# Designing a minibinder against the sulfurtransferase SufU

SufU is a zinc-dependent sulfurtransferase involved in iron–sulfur cluster assembly, and this version came from the Terrabacteria group. The site under study comprised its N-terminal tail, the helix that follows and a second helical stretch nearby, both helices rich in acidic residues.

Target sequence: MPTLTNQMMREIIVDHYTYPRNKREPNGSNYEKIHMHSDNCIDDIDVYVLKEDGIIKDACFTGIGCTISTASTDILCELVKGKKIKEADEILANYDAMIHEAPFDENVLDEAVVFMNTSKQAARIRCAMLGCTAIGELIKK

Starting 70-residue binder: QSVTERIAIKFFQRQIRKLERETGSSNALAVFGGNEDALVNYVLNKGGVTDPKQRKAMHKLYLKELKKQQ

Modelled complex:
Amino acid sequence: MPTLTNQMMREIIVDHYTYPRNKREPNGSNYEKIHMHSDNCIDDIDVYVLKEDGIIKDACFTGIGCTISTASTDILCELVKGKKIKEADEILANYDAMIHEAPFDENVLDEAVVFMNTSKQAARIRCAMLGCTAIGELIKK
Amino acid sequence: QSVTERIAIKFFQRQIRKLERETGSSNALAVFGGNEDALVNYVLNKGGVTDPKQRKAMHKLYLKELKKQQ
Repeated sequence: MPTLTNQMMREIIVDHYTYPRNKREPNGSNYEKIHMHSDNCIDDIDVYVLKEDGIIKDACFTGIGCTISTASTDILCELVKGKKIKEADEILANYDAMIHEAPFDENVLDEAVVFMNTSKQAARIRCAMLGCTAIGELIKK
Repeated sequence: QSVTERIAIKFFQRQIRKLERETGSSNALAVFGGNEDALVNYVLNKGGVTDPKQRKAMHKLYLKELKKQQ
């Protein structure tokens, strides 16, 4: 059975930082928006979610962030797109659990599992939670 | 297919795209003269896969993935 190396996970993180799929302006009106920042790093991002009929139709972000905050926000935006609100809550809850070293379902997290060792670097937890917190607030509205 | 296998395959595909960009080739396998084992070993090295048991398991996975793309 293959396992993921830290080097493999870092390469995937760097890919989402360098070539984000969801770092773009919202396309149209009716997006919910939240501004997020972190006092201890350069993070200063706006996160947008478009909800229609209980489905997340789009999720994107703009601004400046560190490698971890940019890549995790990008991956989480990708994962929640097309999901029902309840499914998105499950993704975010499992991500939160993973970052805080609690039990989680890797099948729910898919590509986001590349952040599984982020908690071992306590300074990175705030960066890793920025996008998760933002999307969580937006889907509640 | 497990989450680990899906992510390992995404890593493989990323390395293929990087190699094609860096060399200007439309076919990463051609960079290695059609030698599938050489291409797979290149990707394993890029992934930092040093454990012989893991290299064997991932080599099998990557050969299977490479043959699907042909």

All structures and binding outcomes here were computational estimates, and none was measured in an experiment. Each variant was compared with its parent, the best design up to that point. Substitutions always refer to the binder.

## Helix 1 and the loops

K10G was predicted to be neutral. The lysine in binder helix 1 had formed a salt bridge with target E111, while glycine made no lasting contact. Binder R14 picked up a bridge to the same glutamate, which may have compensated.

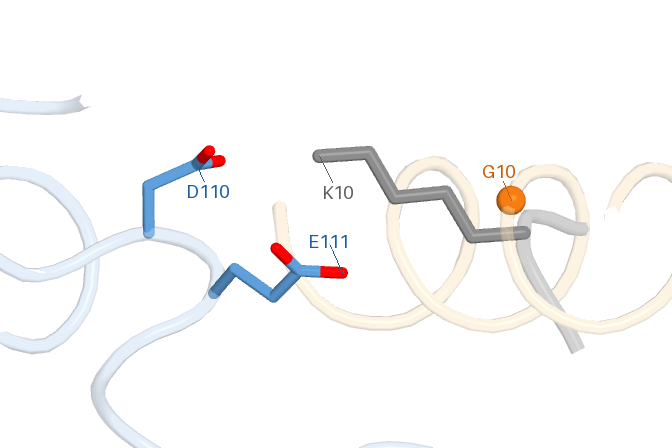
K10G near target D110 and E111, with the old side chain in gray, the new one in orange and target residues in blue. Dashes in these pictures mark polar contacts in a single prediction; some don't hold up in repeat predictions, and the text doesn't count them.

With S26P, predicted binding was unchanged. Neither residue at this loop position held a contact with the target, so any stiffening by proline apparently mattered little.

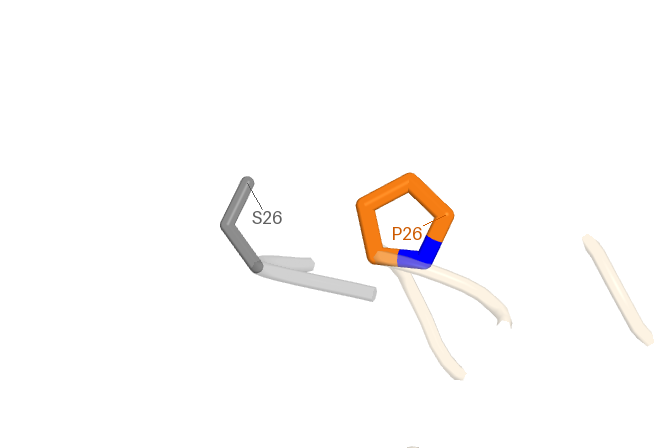
S26P, with no target residue close enough to be drawn.

The combination of V3K, Q15H and G48N was expected to reduce affinity sharply. In helix 1, K3 kept the valine's contact with target N107 but lost D110, and H15 gained a hydrogen bond to target E11. In a loop, N48 settled against target Q7. Meanwhile, the binder's K18 lost its salt bridge to E11, and K46 and Q54 each lost a hydrogen bond. The damage could not be assigned to any single substitution.

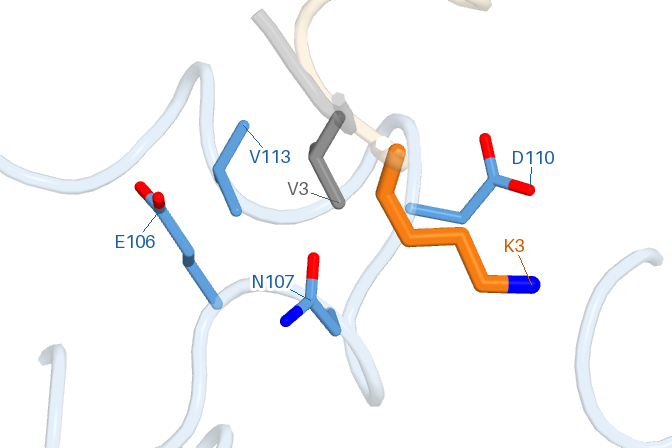
V3K beside target E106, N107, D110 and V113.

## Around the target's N-terminal tail

E5R ranked lower than the parent. The helix 1 glutamate had rested against target P2, which arginine only grazed. Target E111 also switched partners from binder K10 to R14, but that had happened harmlessly before, so poorer packing on the proline seemed the likelier cause.

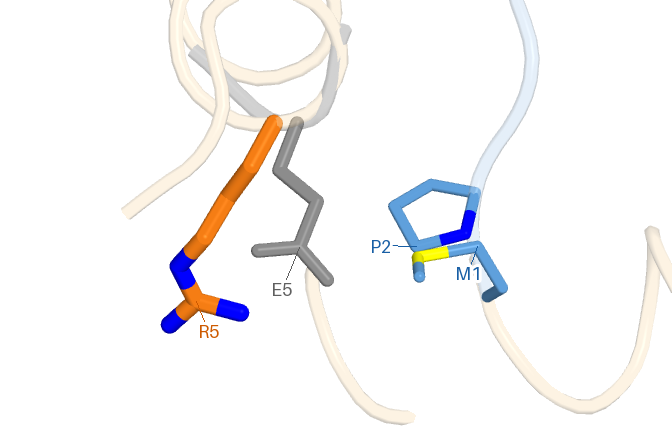
E5R next to target M1 and P2.

Q54R was predicted to be deleterious. From helix 4, glutamine had packed against target P2 and T3, hydrogen bonding to the backbone of M1 and T3 and making a further bond to T3. Arginine engaged only P2, through packing and a backbone hydrogen bond, and binder T4 shifted from target T3 to M1. The long, charged side chain may have been awkward to accommodate beside the tail.

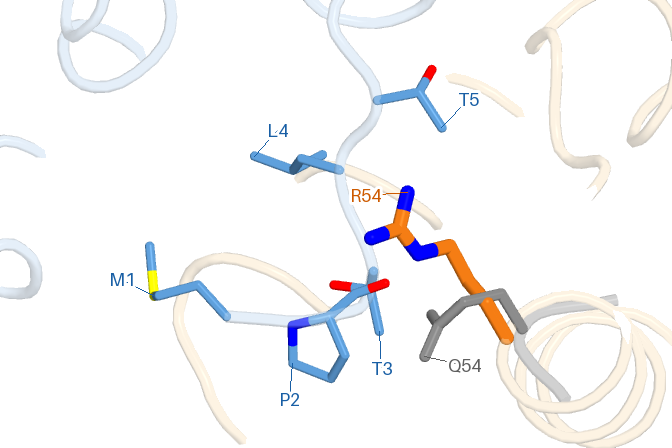
Q54R alongside target M1, P2, T3, L4 and T5.

## Helix 1 along the acidic face

V3N was expected to enhance affinity, and it became the new parent. Valine had simply leaned on target N107 and D110. Asparagine kept those contacts, added E106 and hydrogen bonded to the backbone of E106 and D110. A short amide can donate hydrogen bonds to exposed carbonyls, which plausibly anchored this end of helix 1. The gain came despite binder K10 and K18 losing their salt bridges, with R14 taking over at target E111.

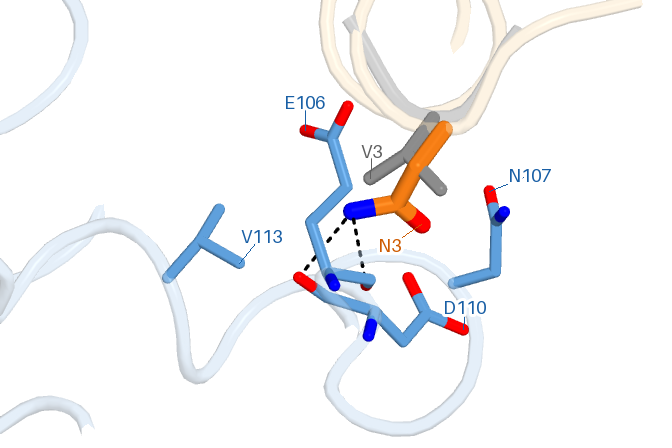
V3N among target E106, N107, D110 and V113.

R6Q left predicted binding about the same. Although R6 had paired with target D110 in the starting design, in this parent it merely brushed N107. Glutamine made no persistent contact, but there had been little to lose.

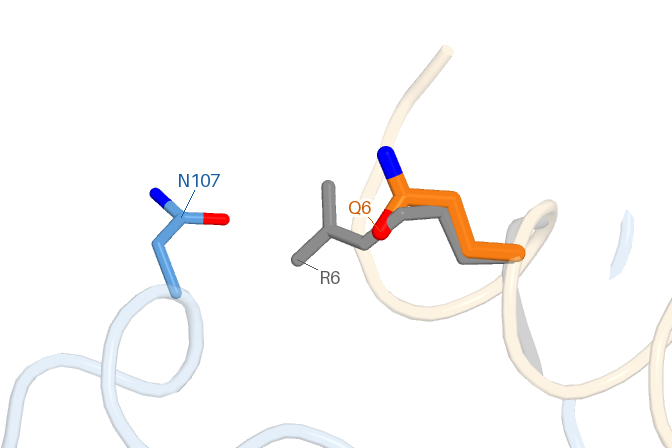
R6Q near target N107.

Together, T4H, F11L and K46D ranked far lower. H4 gained a hydrogen bond to the backbone of target L4 but lost the threonine's contact with P2. L11 stayed on target M8 while trading E11 for I12. In helix 3, D46 preserved a backbone hydrogen bond to target Q7 but placed a negative charge near E11. Repulsion was a reasonable suspect, though the three effects were not separated.

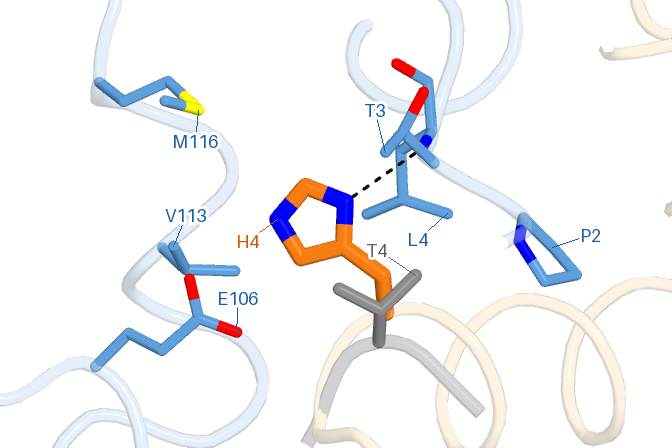
T4H with target P2, T3, L4, E106, V113 and M116.

## Helix 4 against the tail

M58V was predicted to be strongly deleterious. Methionine had spanned target P2 and M8, whereas valine reached only P2. Farther away, the binder's N3 lost target N107 and its I7 lost D110. Valine offered neither reach nor a polar group to replace the missing contact, and its branched shape may have suited this helix poorly.

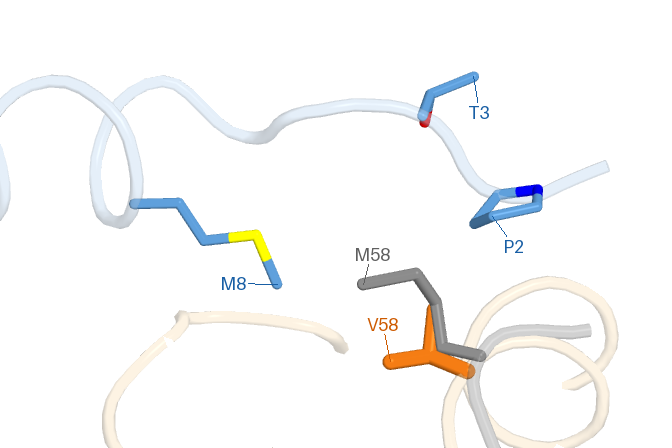
M58V facing target P2, T3 and M8.

Predicted binding was essentially unchanged by Q54T. Threonine gave up all of the glutamine's hydrogen bonds and touched only target P2. Those bonds therefore looked dispensable, suggesting that Q54R had suffered from what arginine introduced.

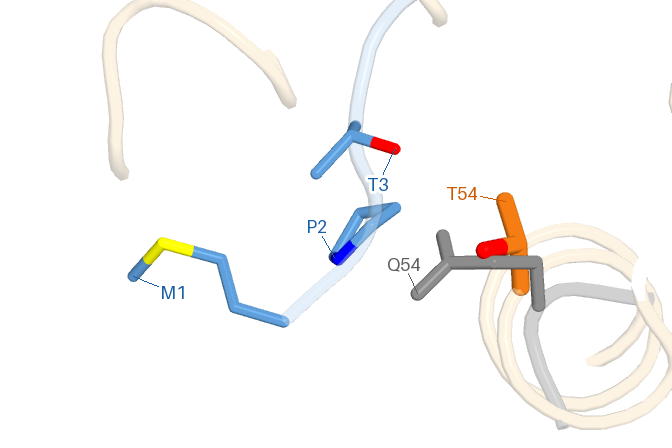
Q54T beside target M1, P2 and T3.

## The central helices and the neighboring loop

R14Y improved predicted binding and was carried forward. Arginine had bridged target D15 and E111, but it also sat near the positive charge of target R21. Tyrosine packed against target I12, D15 and E111 and hydrogen bonded to both R21 and E111. A neutral ring with a hydroxyl apparently fitted this mixed patch better than a cation did. The binder also gained contacts from F11 to target I12 and from its own R21 to target Y19, and K18 regained its bridge to E11.

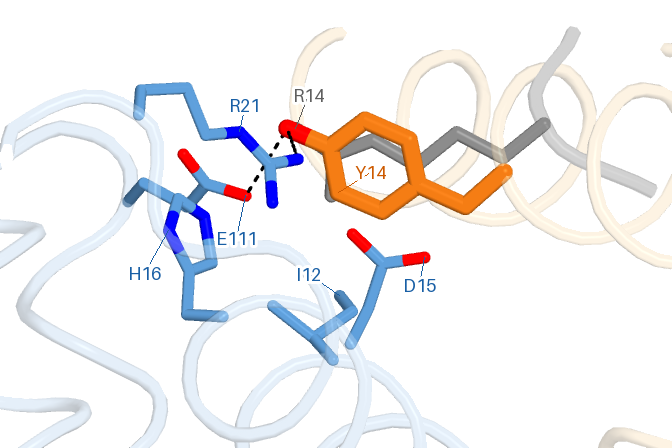
R14Y surrounded by target I12, D15, H16, R21 and E111.

G48E ranked level with its parent. Glutamate packed against target Q7, which the loop glycine had scarcely reached, but binder K46 lost its backbone hydrogen bond to that residue. The two changes may have offset each other.

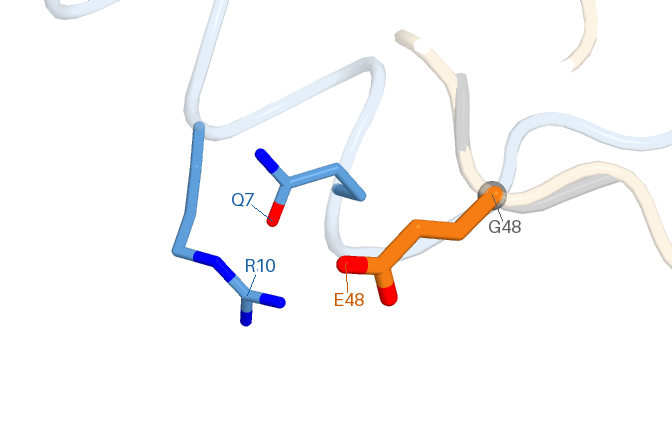
G48E near target Q7 and R10.

Combining F11R, Y14N and A57N was expected to reduce affinity severely. The complex could not be modelled with confidence, so the new contacts were unknown. In the parent, F11 and Y14 had together covered target M8, E11, I12, D15 and E111, while A57 hardly touched the tail. Losing both rings was a plausible but unisolated cause.

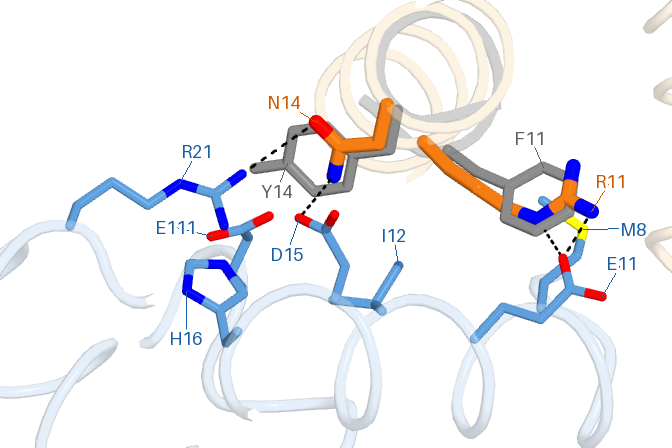
Y14N and F11R with target M8, E11, I12, D15, H16, R21 and E111.

## Across helices 1 and 4

The set of I7V, G48E and M58N was predicted to be beneficial, and all three entered the parent. V7 retained the isoleucine's contact with target L4 but lost E111, and E48 again lay against Q7. N58 gave up target M8, kept P2 and added a hydrogen bond to the backbone of T3, which valine's side chain could not have supplied. Binder R21 also gained a salt bridge to target D15 and a hydrogen bond to Y19. G48E had been neutral alone, which pointed toward the other two substitutions or a joint effect.

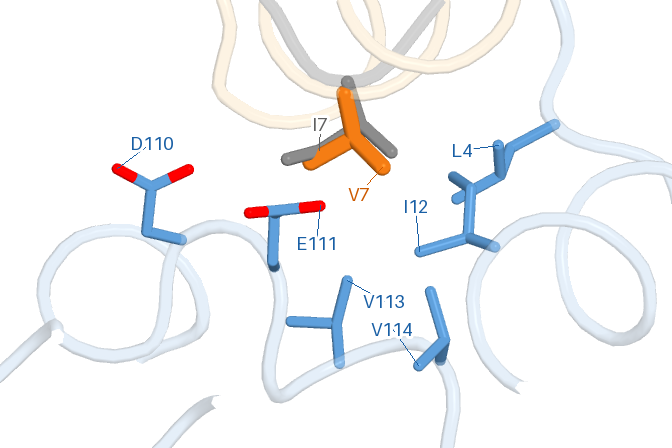
I7V among target L4, I12, D110, E111, V113 and V114.

With F11L, A57P and Y62W, predicted binding was reduced. L11 kept target M8 and I12 but lost E11. In helix 4, P57 touched target M1 and P2 as alanine had, and W62 packed on M8 more than tyrosine had. Binder K10 and Q15 gained polar contacts, but binder R21 lost its bridge to target D15. The missing ring or a proline straining the helix could each have contributed.

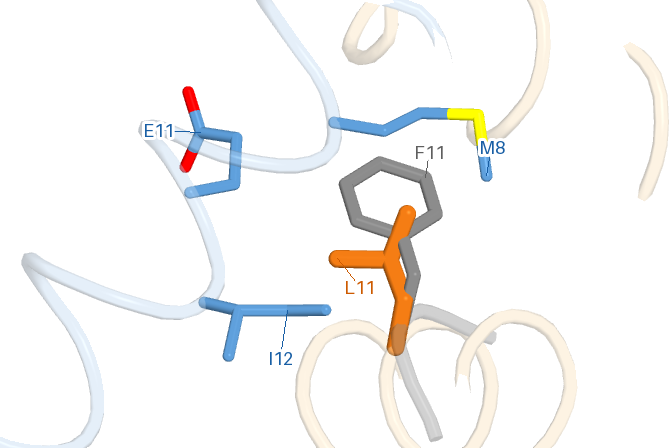
F11L against target M8, E11 and I12.

Y14F was predicted to be deleterious. Without the hydroxyl, the hydrogen bonds to target R21 and E111 disappeared. The ring left I12 and packed only against target E11 and D15, and binder R21 again lost its salt bridge. The hydroxyl seemed to hold the ring in position as well as supplying bonds.

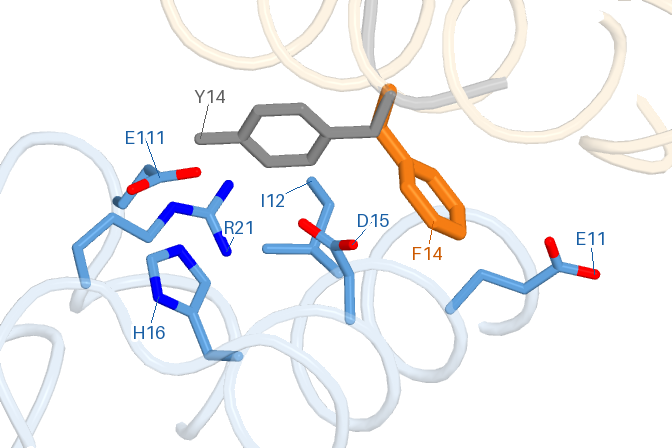
Y14F with target E11, I12, D15, H16, R21 and E111.

## What the predictions favored on SufU

The best design carried V3N, I7V, R14Y, G48E and M58N. It ranked far above the starting binder and had a confidently modelled interface.

Final sequence: QSNTERVAIKFFQYQIRKLERETGSSNALAVFGGNEDALVNYVLNKGEVTDPKQRKANHKLYLKELKKQQ

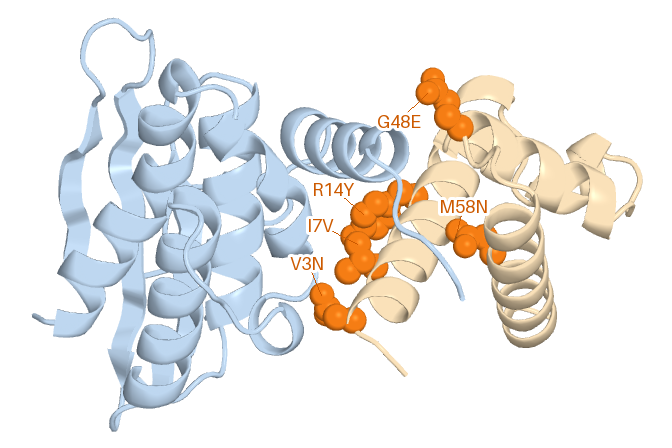
The final complex, with the target in pale blue, the binder in pale orange and side chains that differ from the start as orange spheres.

The clearest predicted preferences were for asparagine at binder position 3, bonding to the backbone of target E106 and D110, and tyrosine at 14, linking target R21 and E111 while covering I12. Between them, F11 lay over target M8, E11 and I12. Every variant replacing it ranked lower, although each carried other substitutions. Binder K18 and R21 supplied positive partners for target E11 and D15.

Along the target's tail, the predictions favored keeping binder E5 against P2. The combination with V7 on target L4 and N58 bonding to the T3 backbone also ranked well. Binder positions 6, 10, 26 and 48 tolerated the single substitutions tried, and 54 accepted threonine.

The models disfavored arginine at binder positions 5 and 54, valine at 58 and phenylalanine at 14, with weaker evidence against an acid at 46 or proline at 57. Despite the site's acidity, added positive charge brought no predicted gain, and the models rewarded neutral side chains with well-placed hydrogen bonds.